Replacements in a nanobody against a CZB domain-containing protein

The target was a CZB domain-containing protein from Chitinibacteraceae: MEKLVAANQLNTFVEVSKIDHIAFKFKVYESVAGGAAMPNINDPHQCRFGRWYYEGEGKAQAGNHPVYRELEAPHNEIHQMGSQAFSAWQAGQKSQVIEALNRMENTSLKMIHILDKLID

The starting nanobody, numbered sequentially, was: EVQLVESGGGLVQPGGSLRLSCAASGYTSSITYTGWYRQAPGKGREFVAAIIGDGSTNYADSVKGRFTISRDNSKNTVYLQMNSLRAEDTAVYYCAALVIRNDLYKYWGQGTQVTVSS

All structures and binding changes were predicted by computation, and none was checked by measurement.

1. The first design put tryptophan in place of binder Tyr33 (CDR1), which touched target Tyr29, Glu30 and Ala33, and phenylalanine in place of Leu104 (CDR3), which lay against target Val32, Trp89, Lys94, Val97 and Ile98. These replacements rendered the binder far less potent in the prediction. No reliable pose emerged; either larger ring may have crowded the interface.

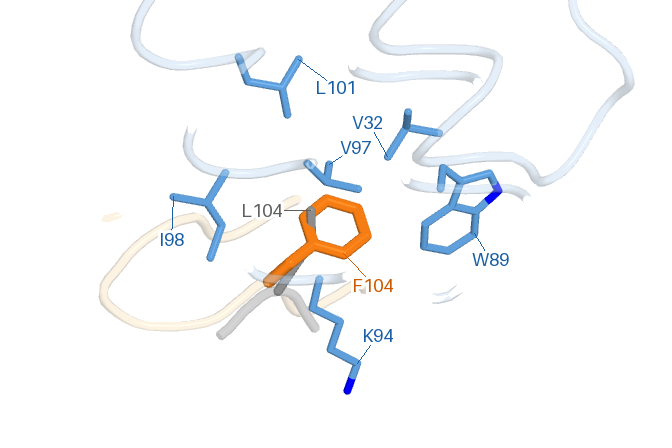
Phenylalanine in place of Leu104 near target Val32, Trp89, Lys94 and Ile98, with the old side chain gray, the new one orange and target residues blue. The close-ups each come from a single predicted structure, whose polar contacts are dashed; some don't hold up in repeat predictions, and the text doesn't count them.

2. Lysine went in place of Tyr33, and threonine in place of Asn58 (CDR2), which touched target Phe26 and hydrogen-bonded to Glu30. The variant was modelled as a severely compromised binder. It could not be placed confidently, perhaps owing to charge beside the target's aromatic rings or a missing hydrogen bond.

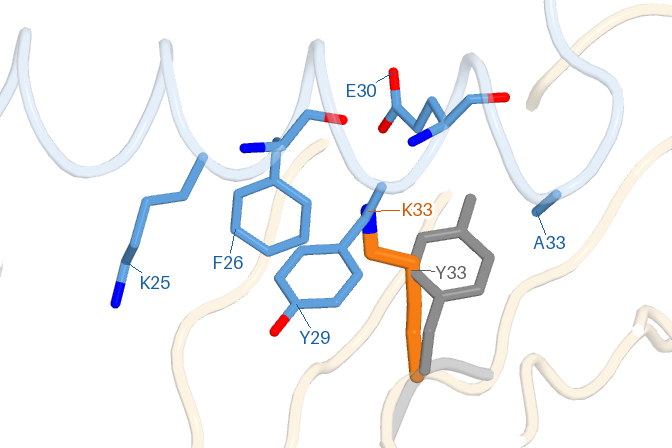
Lysine in place of Tyr33, laid onto the earlier pose, near target Phe26, Tyr29 and Glu30.

3. Glycine went in place of Arg101 (CDR3), which grazed target Ile98, and glutamate in place of Leu104. With both in place, the target was predicted to be engaged better, and this design became the parent. Glu104 gave up leucine's hydrophobic contacts but formed a salt bridge with target Lys94, while binder Asp54 lost one with target Lys25. The new charge pair may have helped, as may glycine's flexibility.

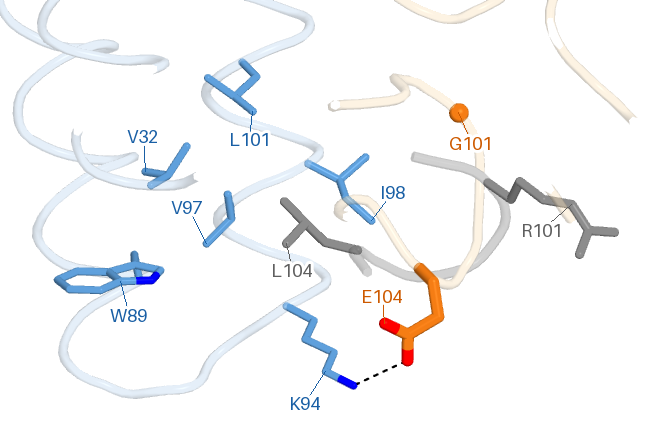
Glutamate in place of Leu104 and glycine in place of Arg101, near target Trp89, Lys94 and Ile98.

4. Valine went in place of Ile52 (CDR2), which rested on target Phe26 and Tyr29, and threonine in place of Asn58. Afterwards the binder was expected to hold on far more loosely than the parent. Val52 still reached both rings, but Thr58 made no hydrogen bond to target Glu30, a plausible cause of the loss.

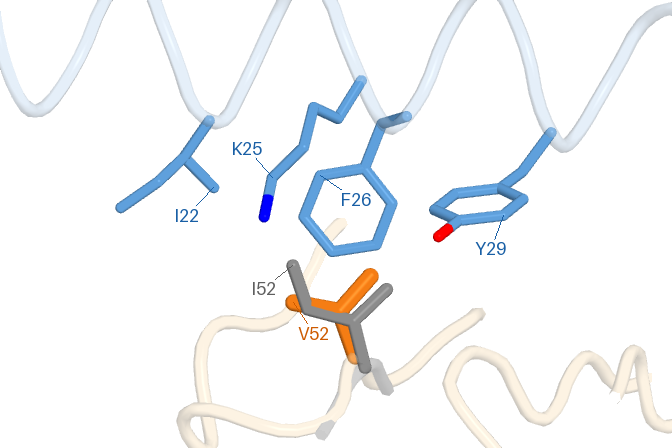
Valine in place of Ile52, near target Phe26 and Tyr29.

5. Valine went in place of Ala50 (CDR2), which touched target Phe26, and leucine in place of binder Asn102 (CDR3), which skimmed target Ile98. The pair rendered the binder much less potent in the model. Its position was uncertain; possibly a branched side chain did not fit beside Phe26.

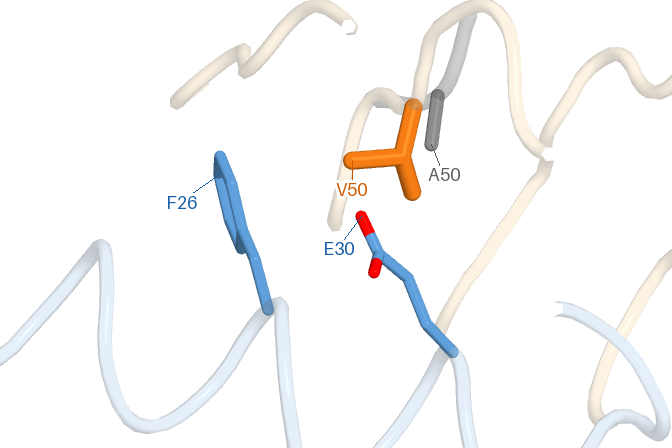
Valine in place of Ala50, near target Phe26 and Glu30.

6. Phenylalanine went in place of Leu98 (CDR3), which touched target Tyr29 and Ala33, and asparagine in place of Gly101, which brushed target Ile98. The variant behaved computationally as an improved binder and became the parent. Phe98 also reached target Val32, whereas Asn101 only grazed target Asn102, suggesting that the ring covered this hydrophobic patch more fully.

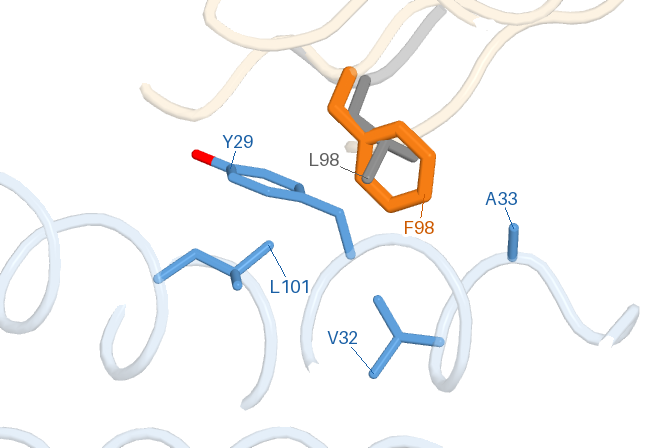
Phenylalanine in place of Leu98, near target Tyr29, Val32 and Ala33.

7. Glycine went in place of Tyr33, now against target Phe26, Tyr29 and Glu30, and glutamate in place of Asp103 (CDR3), marginally touching target Lys94 and Ile98. With these in place, predicted engagement was far worse. No dependable complex was obtained, perhaps because glycine left the target's rings uncovered.

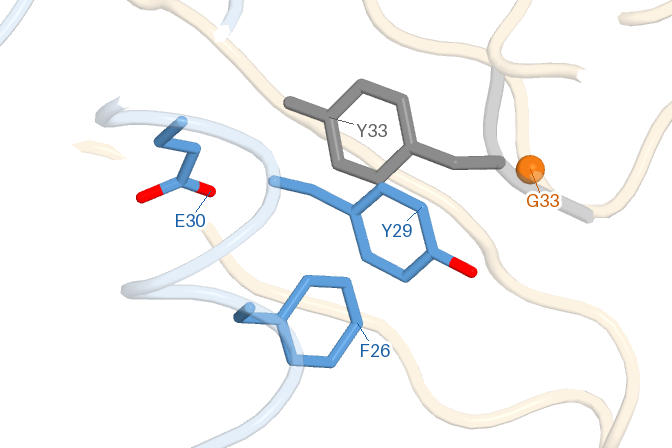
Glycine in place of Tyr33, laid onto the earlier pose, near target Phe26, Tyr29 and Glu30.

8. Lysine went in place of binder Asn102, and histidine in place of Tyr105 (CDR3), which now lay over target Lys94, Val97 and Ile98. After this, the modelled hold was much looser. Lys102 remained peripheral, and His105 no longer reached Val97. A smaller, more polar ring probably suited the patch less, though added positive charge near Lys94 could also have mattered.

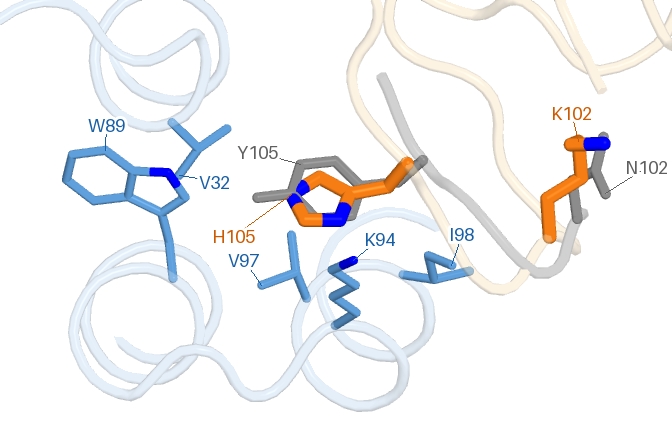
Histidine in place of Tyr105 and lysine in place of Asn102, near target Lys94, Val97 and Ile98.

9. Leucine went in place of Tyr33, and alanine in place of the peripheral Asp103. They rendered the binder neither more nor less potent in the prediction, and the parent was kept. Leu33 left target Glu30 but still touched Phe26 and Tyr29, so an aromatic ring was apparently not essential here.

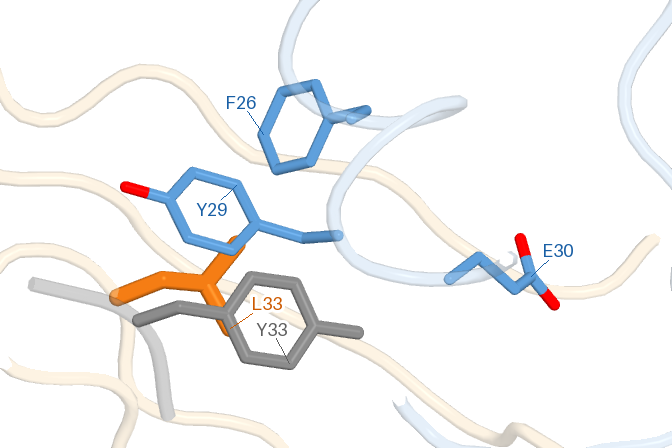
Leucine in place of Tyr33, near target Phe26, Tyr29 and Glu30.

10. Phenylalanine went in place of Tyr33, and arginine in place of Phe98, which covered target Tyr29, Val32 and Ala33. The variant was predicted to be a badly compromised binder. Its pose was unresolved. Charge in a hydrophobic patch seemed a likelier cause than the missing hydroxyl, which Leu33 had also lacked.

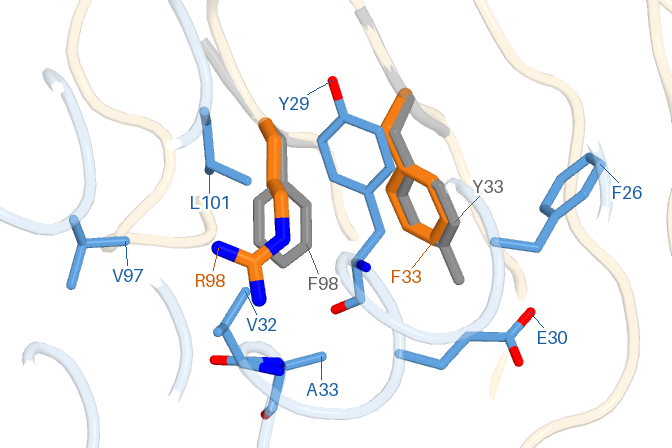
Arginine in place of Phe98 and phenylalanine in place of Tyr33, laid onto the earlier pose, near target Phe26, Tyr29 and Val32.

11. Valine went in place of Thr32 (CDR1), which hydrogen-bonded to target Tyr29, and leucine in place of Asn101, which grazed target Asn102. With both in place, computed engagement was worse. Val32 of the binder still touched Tyr29, while Leu101 found no steady partner. Valine may have surrendered the hydrogen bond without offering extra reach.

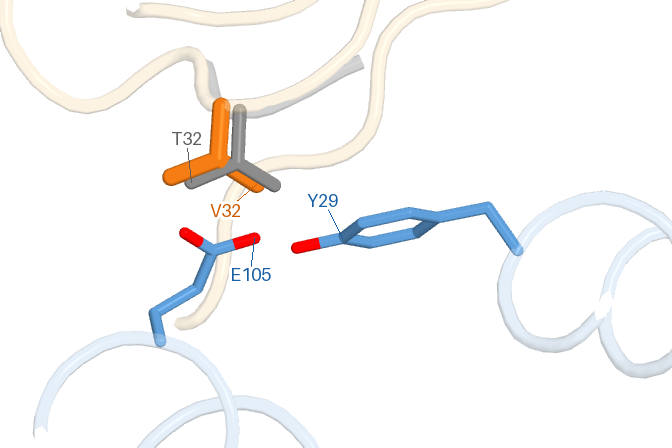
Valine in place of Thr32, near target Tyr29 and Glu105.

12. Methionine went in place of Thr32, and asparagine in place of Ile100 (CDR3), which touched target Leu101 and Asn102. After these replacements, the binder was predicted to hold on more tightly, and it became the parent. Met32 spanned target Tyr29, Ile98, Leu101 and Asn102; Asn100 hydrogen-bonded to that same Asn102; and binder Asp54 regained target Lys25. These gains plausibly outweighed losing threonine's hydrogen bond, though neither replacement was tested alone.

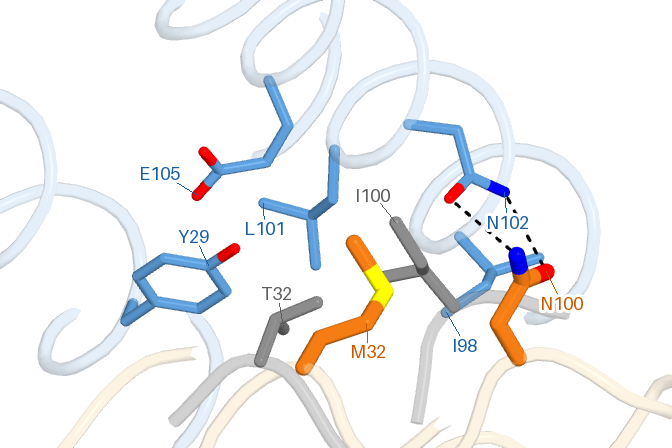
Methionine in place of Thr32 and asparagine in place of Ile100, near target Tyr29, Ile98, Leu101 and Asn102.

13. Phenylalanine went in place of Ile52, still against target Phe26 and Tyr29, and serine in place of Val99 (CDR3), which skimmed target Ile98. This rendered the modelled binder far less potent. Phe52 additionally reached target Lys25, but binder Ala50 and Ser56 lost target Phe26, and Asn58 lost its hydrogen bond. The bulky ring probably displaced its neighbours.

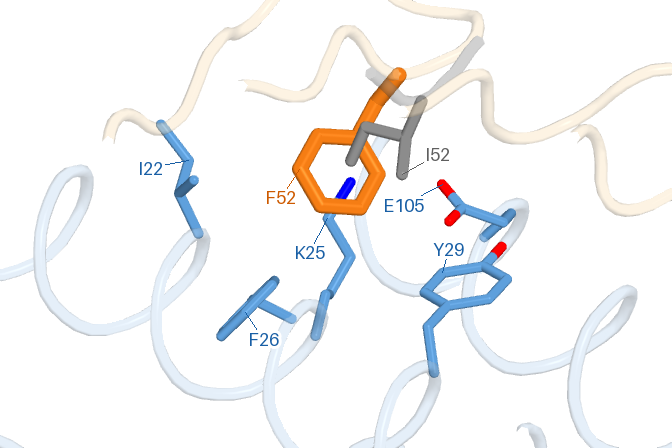
Phenylalanine in place of Ile52, near target Lys25, Phe26 and Tyr29.

14. Asparagine went in place of Ile52, and glutamine in place of Asn100, the hydrogen-bond partner of target Asn102. The variant behaved computationally as a greatly compromised binder. No trustworthy arrangement was found; an amide was probably a poor substitute for isoleucine against two aromatic rings.

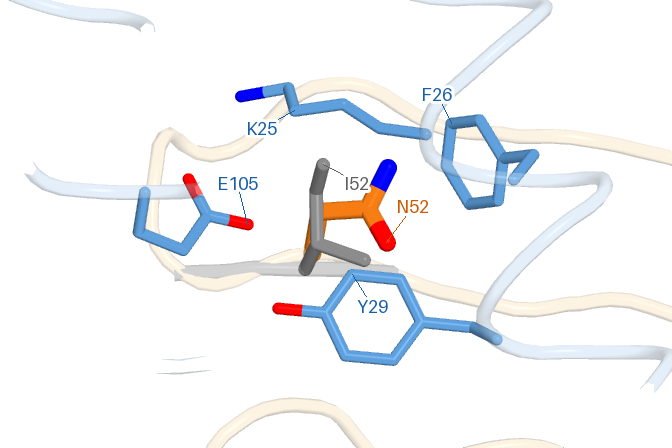
Asparagine in place of Ile52, laid onto the earlier pose, near target Phe26 and Tyr29.

15. Valine went in place of Ser56 (CDR2), which touched target Ile22 and Phe26, and lysine in place of Tyr105, which covered target Lys94, Val97 and Ile98 and hydrogen-bonded to the Val32 backbone. With these in place, the target was expected to be engaged far worse. The pose was uncertain, but lysine would have removed the ring and put like charge near Lys94.

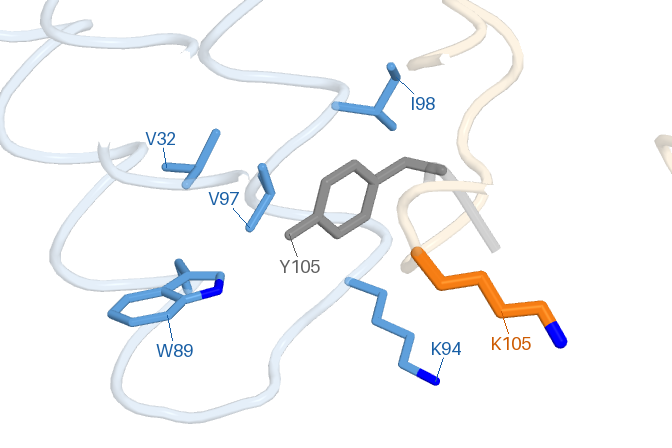
Lysine in place of Tyr105, laid onto the earlier pose, near target Val32, Lys94, Val97 and Ile98.

16. Valine went in place of Ile52, and alanine in place of Phe98, which now touched target Tyr29, Val32, Ala33 and Leu101. Afterwards the predicted hold was far looser. The binder found no clear position, perhaps because both smaller side chains left gaps around Tyr29.

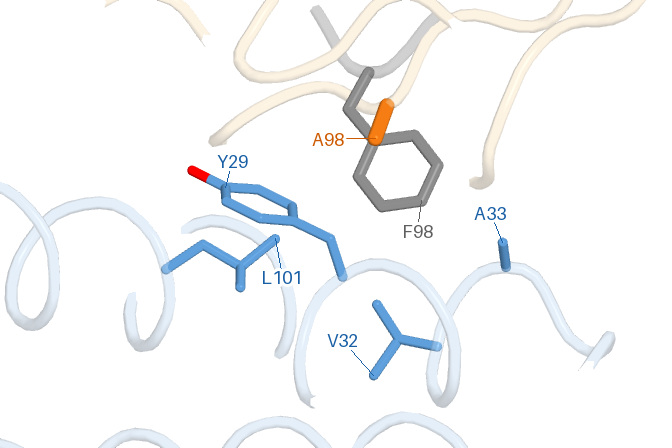
Alanine in place of Phe98, laid onto the earlier pose, near target Tyr29, Val32, Ala33 and Leu101.

17. Leucine went in place of Glu104, the salt-bridge partner of target Lys94, and asparagine in place of Tyr105. They rendered the binder less potent in the prediction. Leu104 touched target Lys94, Val97 and Ile98, while Asn105 merely brushed Lys94. Leucine thus took over the hydrophobic patch, apparently without making up for the lost salt bridge and backbone hydrogen bond.

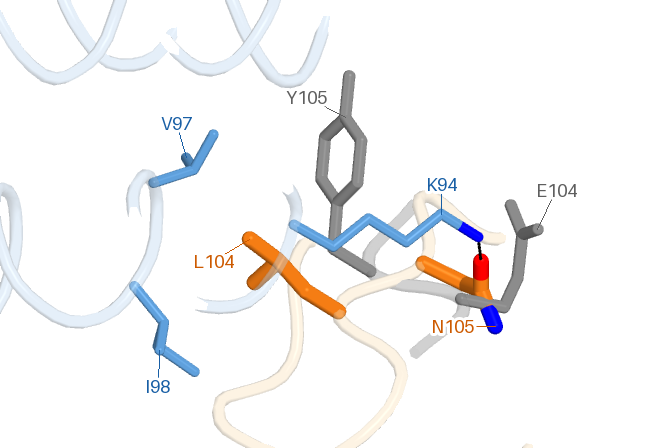
Leucine in place of Glu104 and asparagine in place of Tyr105, with the old binder laid onto the new pose, near target Lys94, Val97 and Ile98.

Design 12 was the best overall, carrying Met32, Phe98, Asn100, Asn101 and Glu104. It was predicted to bind far better than the start, with moderate confidence in the modelled interface.

Its sequence was: EVQLVESGGGLVQPGGSLRLSCAASGYTSSIMYTGWYRQAPGKGREFVAAIIGDGSTNYADSVKGRFTISRDNSKNTVYLQMNSLRAEDTAVYYCAAFVNNNDEYKYWGQGTQVTVSS

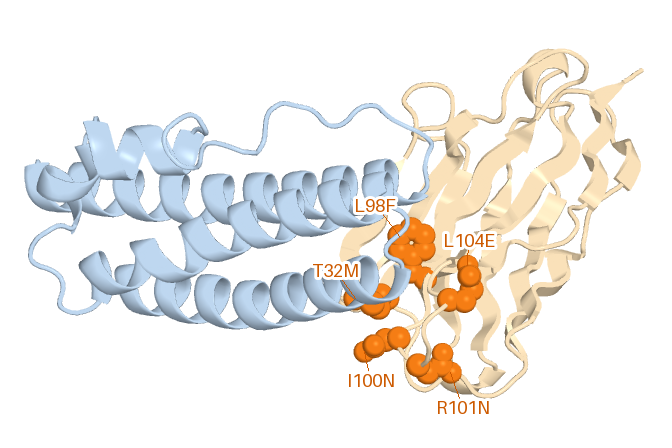
The final complex, with the target pale blue, the binder pale orange and side chains differing from the start as orange spheres.

Because replacements came in pairs, preferences at single positions remained inferences. Around the target's helical Phe26 and Tyr29, the predictions favored a closely fitted binder surface: small Ala50 and Ser56, isoleucine at 52, and tyrosine or leucine at 33. On the neighbouring hydrophobic patch, they favored Phe98 against target Val32 and Ala33, a long Met32 reaching target Ile98 and Leu101, and Tyr105 over target Val97. Favored polar pairings were binder Asn58 with target Glu30, Asn100 with target Asn102, and Glu104 with target Lys94. The predictions argued against resizing Ile52, shortening Phe98 or Tyr105, placing positive charge at binder positions 33, 98 or 105, and giving up the hydrogen bond from Asn58.